Mutating a minibinder against S-adenosylmethionine decarboxylase

The target is the S-adenosylmethionine decarboxylase proenzyme from Pseudomonadota.

Target sequence: MSATVASYLPCGRHLIADLYGVAAEKLRDASSMEALLRAAAEAAGAHILFSHFHSFDAGQGITGVVLLAESHITIHTWPEHGYAALDIFICGQAQAELALQYIKQSLAATHCELNRIQRGQSKM

Starting minibinder: SQNLTKEEIVEMLVKVFKDENEAIEEYLKEKKEKGEKLGFFSEEQFKFIKKNKAELVESVKKKLKEQKS

Backbone model:
Amino acid sequence: MSATVASYLPCGRHLIADLYGVAAEKLRDASSMEALLRAAAEAAGAHILFSHFHSFDAGQGITGVVLLAESHITIHTWPEHGYAALDIFICGQAQAELALQYIKQSLAATHCELNRIQRGQSKM
Amino acid sequence: SQNLTKEEIVEMLVKVFKDENEAIEEYLKEKKEKGEKLGFFSEEQFKFIKKNKAELVESVKKKLKEQKS
């Protein structure tokens, strides 16, 4: 029942957020990051289909994805720089921003640069 | 009706990452054409992420094979 609005609102925009000032230990813990991003998707009212988070060689960070019905959240981290690259593509502007705010607060990011990008050829 | 096969999960991941890569390519191209300053995330980070996404997809394929019921 989670997708009652999706057929009404066309999806087509990525929120790309650059998160700065995040404690390095939060950016190295793949299990905690997976739980956090899943919780953000749930706070946004999204239905989670699958998630997987992968840690790279010592100190190189995490790449992770949460797949949602016709949507996704991805994150890539650089712990030694306190930086995370977050991509949120969720149907409904308000829902995408709820997920973003949940993640920002949970990571205690000190600065966020947000860019809204029209999905490449999605307008065709 | 809502059950995804292992093959469907992998197919969705590949499509999601391809679409994300294309969006990021357009973002970086637009910044360069406008002469706008890039922050930490630039073409070097993007190249690294593309490699990481490919590795993540392979990690998922391996995990799903190990979940034979």

All structures and binding effects here are computed rather than measured, so they may be mistaken.

The first step mutates the binder's Leu4 to Ile and Lys63 to Arg, and the result ranks higher than the start. Residue 4, in a loop, loosens its contact with target Leu49. On helix 2, Lys63 only grazes target His52, whereas arginine lies against Phe50 and His52 and hydrogen-bonds to His52 and the Ser51 backbone. Its flat guanidinium group plausibly suits these rings, though neither mutation is tested alone. This design becomes the reference, on which later steps build.

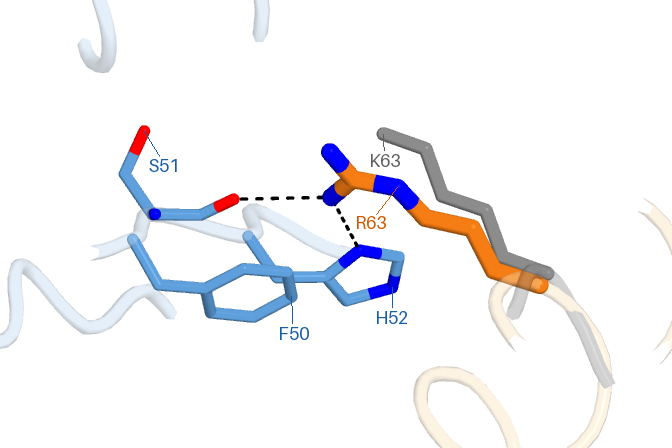
Lys63 to Arg, with the old side chain in gray, the new one in orange, and target Phe50, Ser51 and His52 in blue. In every panel, a dashed line is a polar contact in that particular model; only those that persist from model to model count as bonds in the text.

Ile9 to Thr with Glu20 to Lys, both on helix 1, scores far below the reference. Residue 9 still meets target Phe50, but with a smaller, more polar side chain. Lysine trades glutamate's hydrogen bond to target Thr74 for one to His76. A positive charge beside target Asp87 looks attractive on paper, yet binder Phe17 also loses target Val65, hinting at a disturbed fit. The pair is dropped.

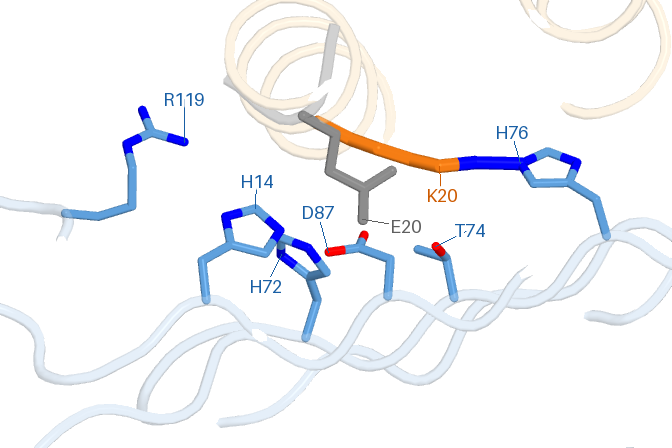
Glu20 to Lys near target Thr74, His76 and Asp87.

Next come Ala23 to Gly, Glu55 to Phe and Leu64 to Val, which together rank far lower. The variant cannot be placed reliably on the target. In the reference, Ala23 sits against target His14 and Ile117; glycine would remove that methyl group and could loosen helix 1, but the helix 2 mutations may share the blame.

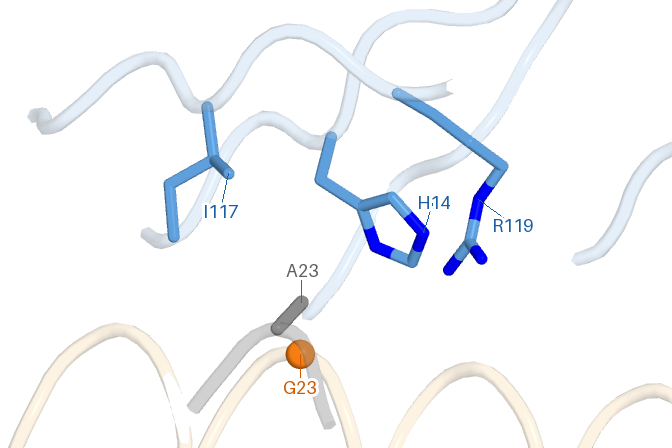
Ala23 to Gly, overlaid on the reference pose, near target His14, Ile117 and Arg119.

Ile49 to Ser and Glu55 to Asp, on helix 2, leave the ranking about level. Serine keeps isoleucine's contact with target His76 but gives up Trp78, while residue 55 stays against target Phe56. Neither is kept.

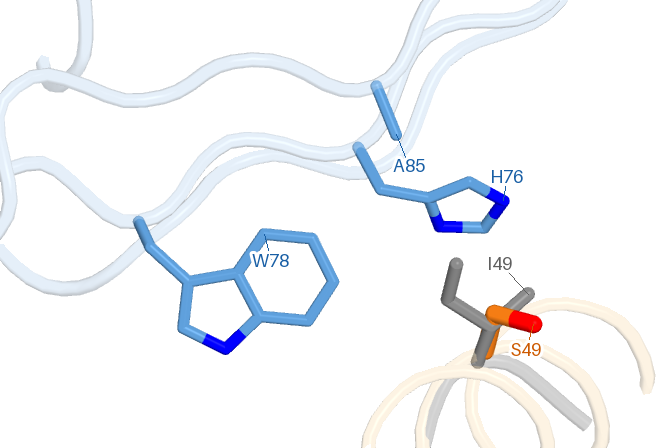
Ile49 to Ser beside target His76, Trp78 and Ala85.

Glu55 to Asp alone also scores on a par with the reference. The shorter side chain now only brushes target Phe56. Read with the previous step, this suggests that neither glutamate's reach nor the bulk of Ile49 is essential.

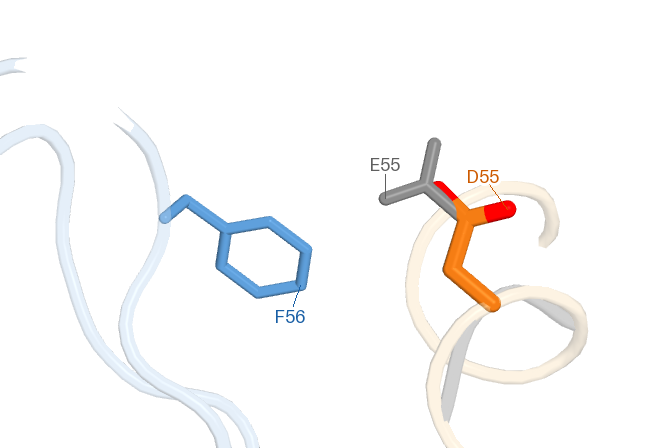
Glu55 to Asp beside target Phe56.

Leu13 to Ile, on helix 1, is predicted to improve binding. Leucine touches target Val65 and Leu67, while isoleucine touches Val65 and Phe50. Branching closer to the backbone seems to fit this hydrophobic stretch of sheet better. Elsewhere, binder Leu64 settles against target Phe50 and binder Tyr27 gains a hydrogen bond to target Asp18. Ile13 joins the reference.

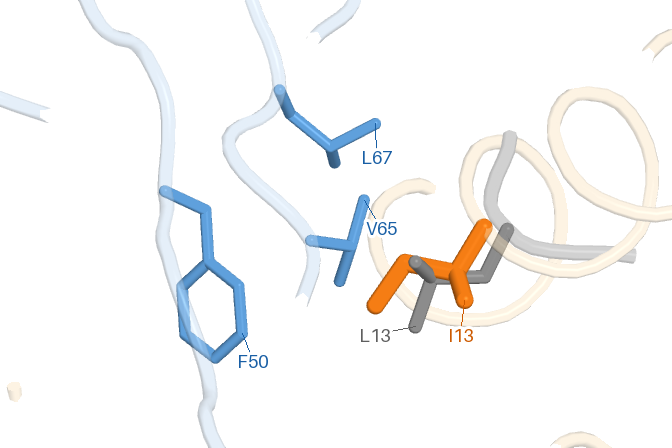
Leu13 to Ile among target Phe50, Val65 and Leu67.

Tyr27 to Ile, further along helix 1, ranks far lower. Tyrosine rests on target Asn115 and Ile117 and bonds to Asp18. The variant has no dependable modelled placement, so there are no new contacts to explain the fall.

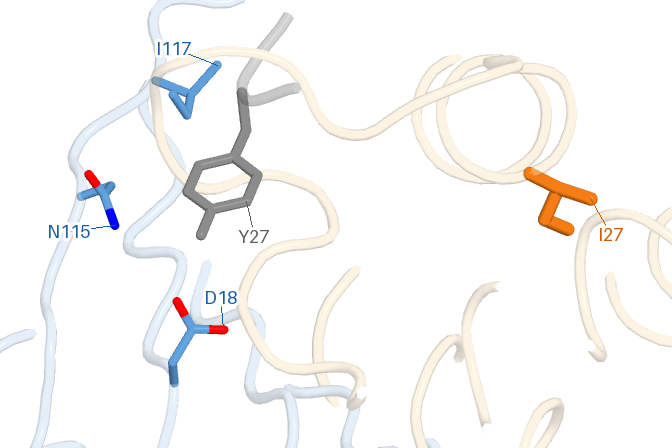
Tyr27 to Ile, overlaid on the reference pose, near target Asp18, Asn115 and Ile117.

The next step combines Tyr27 to Ile with Glu43 to Asp and Lys53 to Gln, and it scores above the reference. Ile27 gives up the bond to target Asp18, keeps Asn115 and Ile117, and adds hydrophobic contact with Ile16. Binder Lys31 gains a salt bridge to target Glu113. On helix 2, residue 43 has no steady target contact before or after, and residue 53 eases away from target His76. The contacts do not explain why these companions reverse the outcome of Ile27 alone. All three mutations are carried forward.

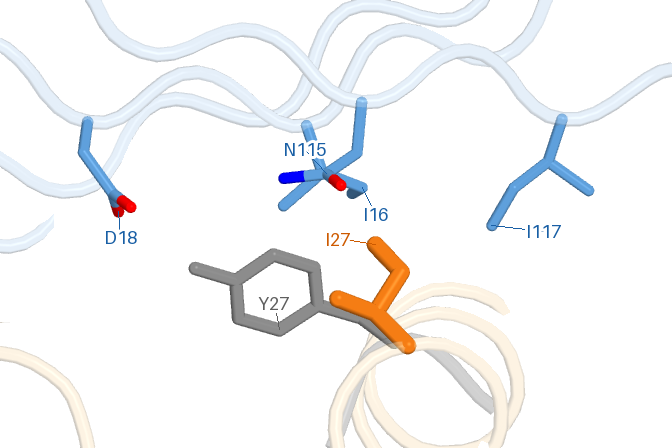
Tyr27 to Ile among target Ile16, Asp18, Asn115 and Ile117.

Phe48 to Trp, Ile49 to Thr and Asn52 to Gln, all on helix 2, make little difference to the ranking. Residue 48 closes in on target Trp78 as residue 49 lets go of it. Gln52 keeps its contact with target Phe56 and adds hydrogen bonds to Thr63 and His76. Such bonds may merely replace ones to water, and the reference stands.

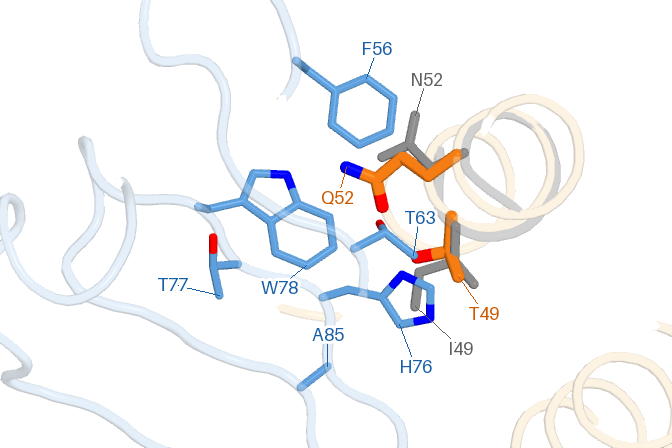
Asn52 to Gln and Ile49 to Thr near target Phe56, Thr63, His76 and Trp78.

With Glu20 to Asp and Phe41 to Leu, predicted binding is essentially unchanged. Glutamate bonds to target Thr74 and His76; aspartate bonds to His14, His72 and Thr74, still close to the negative Asp87. In the binder's loop, leucine only skims target Tyr83 and Ala85, where phenylalanine sits snugly. Gains and losses may cancel, and neither mutation is adopted.

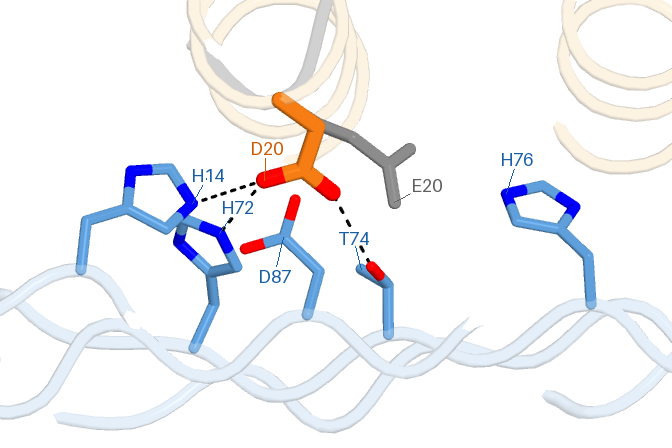
Glu20 to Asp among target His14, His72, Thr74, His76 and Asp87.

Ala23 to Met with Ile27 to Thr is predicted to impair binding. Methionine keeps alanine's contacts with target His14 and Ile16 and reaches Ile117. Threonine, one helical turn away, loses target Ile16 and Asn115 and hardly reaches Ile117. Thinner hydrophobic cover at 27 is a plausible cost, as is crowding at 23.

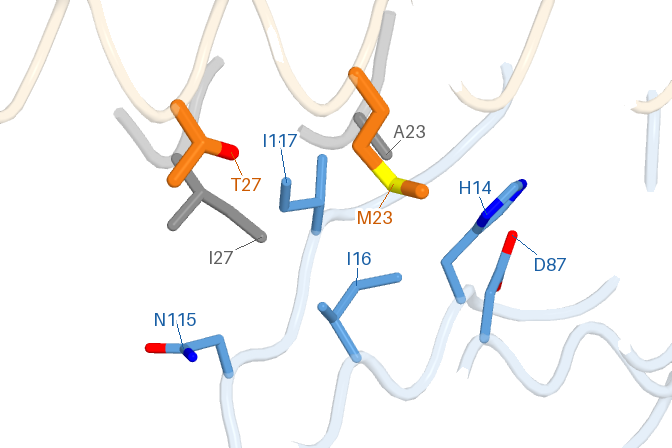
Ala23 to Met and Ile27 to Thr facing target His14, Ile16, Asn115 and Ile117.

Ala23 to Phe, Lys31 to Trp and Phe40 to Tyr score far below the reference. No trustworthy arrangement of the complex emerges, so only the old contacts offer clues. The step puts a ring where a methyl group meets the target, removes the charge that pairs with target Glu113, and adds a hydroxyl to a loop residue lying against target Trp78, His81 and Tyr83. Any of these could matter.

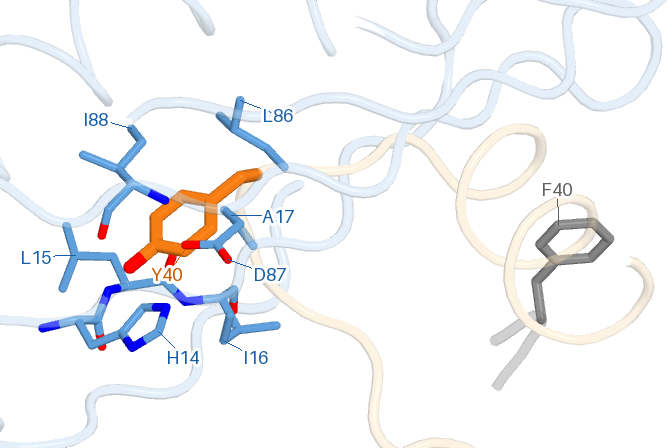
Phe40 to Tyr, overlaid on the reference pose, with target His14, Ile16 and Asp87.

The combination of Asp19 to Asn, Leu56 to Met and Arg63 to Glu ranks lower. Asn19 hydrogen-bonds to target Arg119, which aspartate only grazes, and Met56 keeps leucine's target partners, His52, Thr63, Gly64 and Val65. Glu63 holds on to target His52 but loses Phe50 and the Ser51 backbone. That loss is the likeliest cause and agrees with the first step, though it is not isolated.

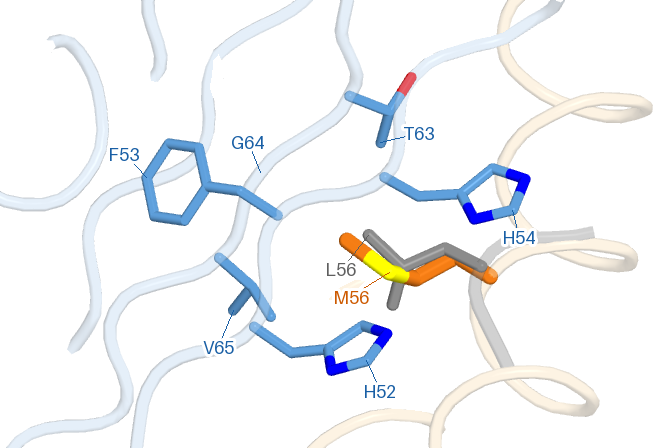
Leu56 to Met against target His52, Thr63, Gly64 and Val65.

Phe48 to Met and Ser59 to Lys roughly tie with the reference. Methionine makes fuller contact with target Trp78. Lysine stays against target His54 but loses serine's hydrogen bonds to His52 and His54, so those bonds appear dispensable or compensated. The pair is set aside.

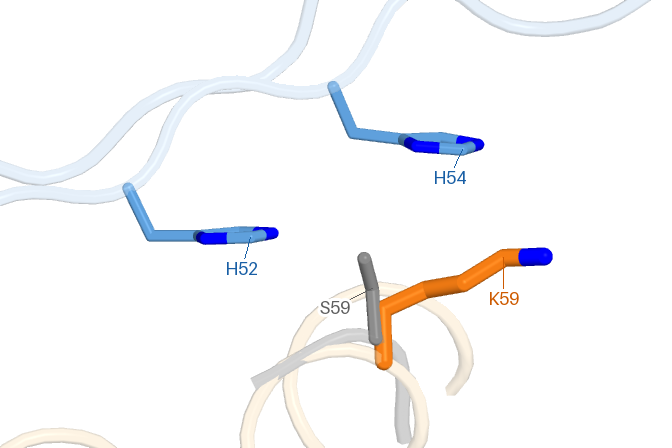
Ser59 to Lys beside target His52 and His54.

Mutating Ile9 to Phe, Ile13 back to Leu and Ala23 to Trp gives a design that ranks far lower. Phe9 adds target Leu49, while Leu13 loses target Phe50. Trp23 reaches target Ile117 and bonds to Asp87, but binder Ile27 loses target Asn115 and the binder's Lys31 salt bridge disappears. The large ring may lever this end of helix 1 away, on top of undoing the earlier gain at 13.

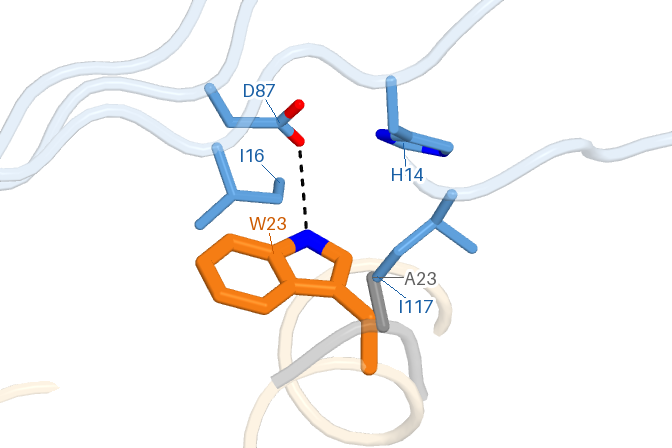
Ala23 to Trp among target His14, Ile16, Asp87 and Ile117.

Glu20 to Ala, Ile49 to Leu and Glu55 to Arg score about the same as the reference. Leu49 keeps target His76 but not Trp78, and Arg55 still leans on target Phe56. Alanine forfeits glutamate's hydrogen bonds but also removes a negative charge beside target Asp87, perhaps an even trade. None is retained.

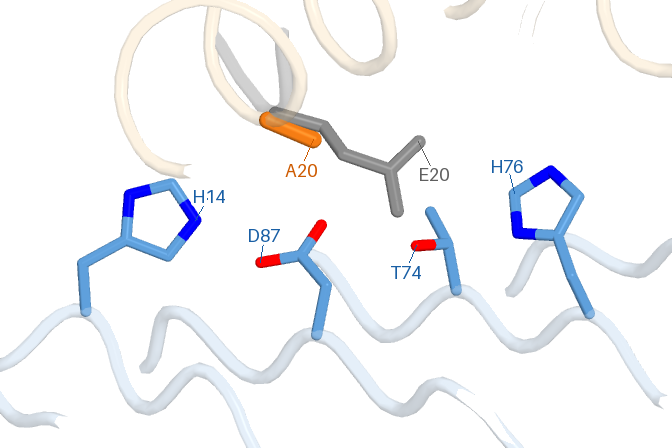
Glu20 to Ala near target His14, Thr74, His76 and Asp87.

Val16 to Tyr with Ile49 to Arg is predicted to impair binding severely. On helix 1, tyrosine extends valine's contact with target His72 to Leu67 and Ser71. Arg49 loses target Trp78, but so do serine, threonine and leucine without evident cost. More telling may be the binder's loop, where Phe40 loses target Trp78 and Tyr83, and Phe41 loses target Ala85. Either larger side chain could be responsible.

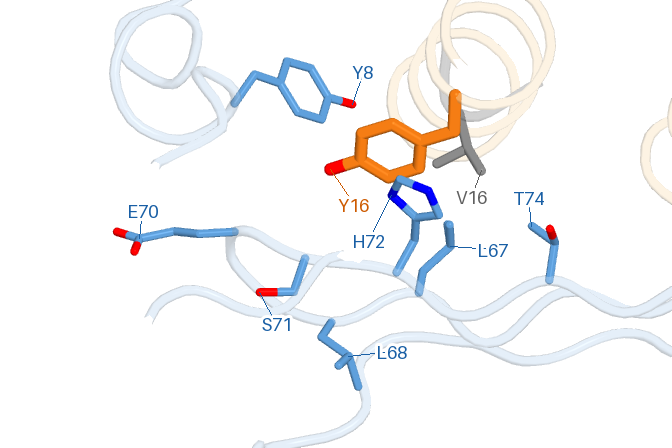
Val16 to Tyr near target Leu67, Ser71 and His72.

Asp19 to Ser, on helix 1, leaves predicted binding about where it is. Aspartate lightly touches target His14, His72 and Arg119, while serine hydrogen-bonds to Arg119. The new bonding brings no clear benefit, and the mutation is not kept.

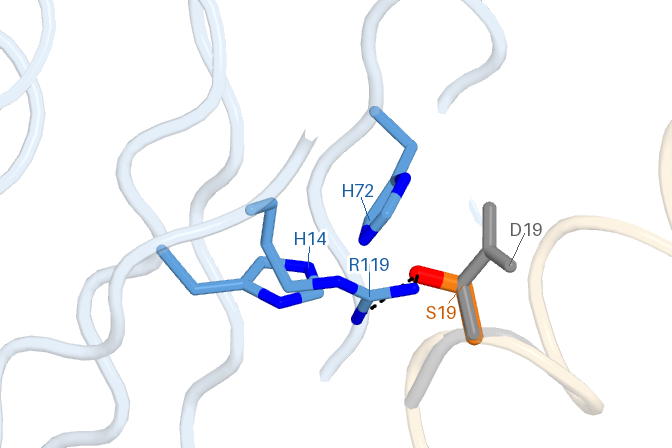
Asp19 to Ser beside target His14, His72 and Arg119.

The best design is the reference from the eighth step, carrying Leu4 to Ile, Leu13 to Ile, Tyr27 to Ile, Glu43 to Asp, Lys53 to Gln and Lys63 to Arg. It ranks far higher than the start, and its interface is predicted with confidence.

Final sequence: SQNITKEEIVEMIVKVFKDENEAIEEILKEKKEKGEKLGFFSDEQFKFIKKNQAELVESVKKRLKEQKS

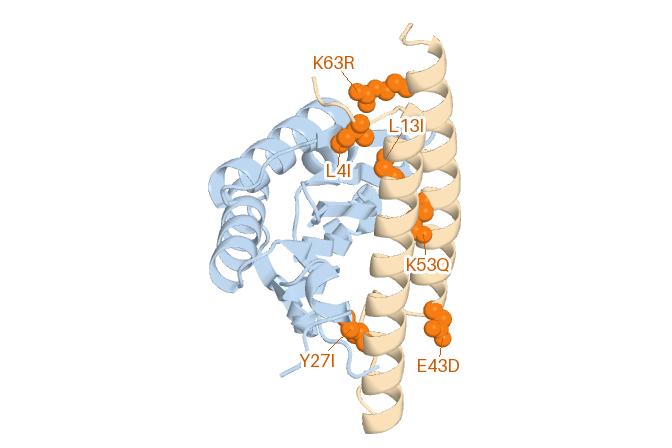
The final complex, with the target in pale blue, the binder in pale orange, and side chains that differ from the start as orange spheres.

Against this target, the predictions favor a binder that covers the strands with closely fitting hydrophobic side chains. Around target Phe50, His52 and Val65, that means binder Ile9, Ile13, Leu56 and Val60, with Arg63 offering both packing and hydrogen bonds. Only Ile13 shows its benefit in isolation. Binder Ala23 and Ile27 cover the patch around target Ile16, with Lys31 pairing with target Glu113, although Ile27 is favored only alongside binder Asp43 and Gln53. The loop's aromatic Phe40 meets target Trp78 and Tyr83.

Binder positions 19, 48, 49, 55 and 59 tolerate some substitutions, and 20 accepts Glu, Asp or Ala, but extra hydrogen bonds alone bring no clear predicted gain. The predictions disfavor designs that replace Ala23, or that carry threonine at 9 or 27, tyrosine at 16, lysine at 20, arginine at 49 or glutamate at 63. Each of those warnings comes from combined mutations, so the individual culprits remain uncertain.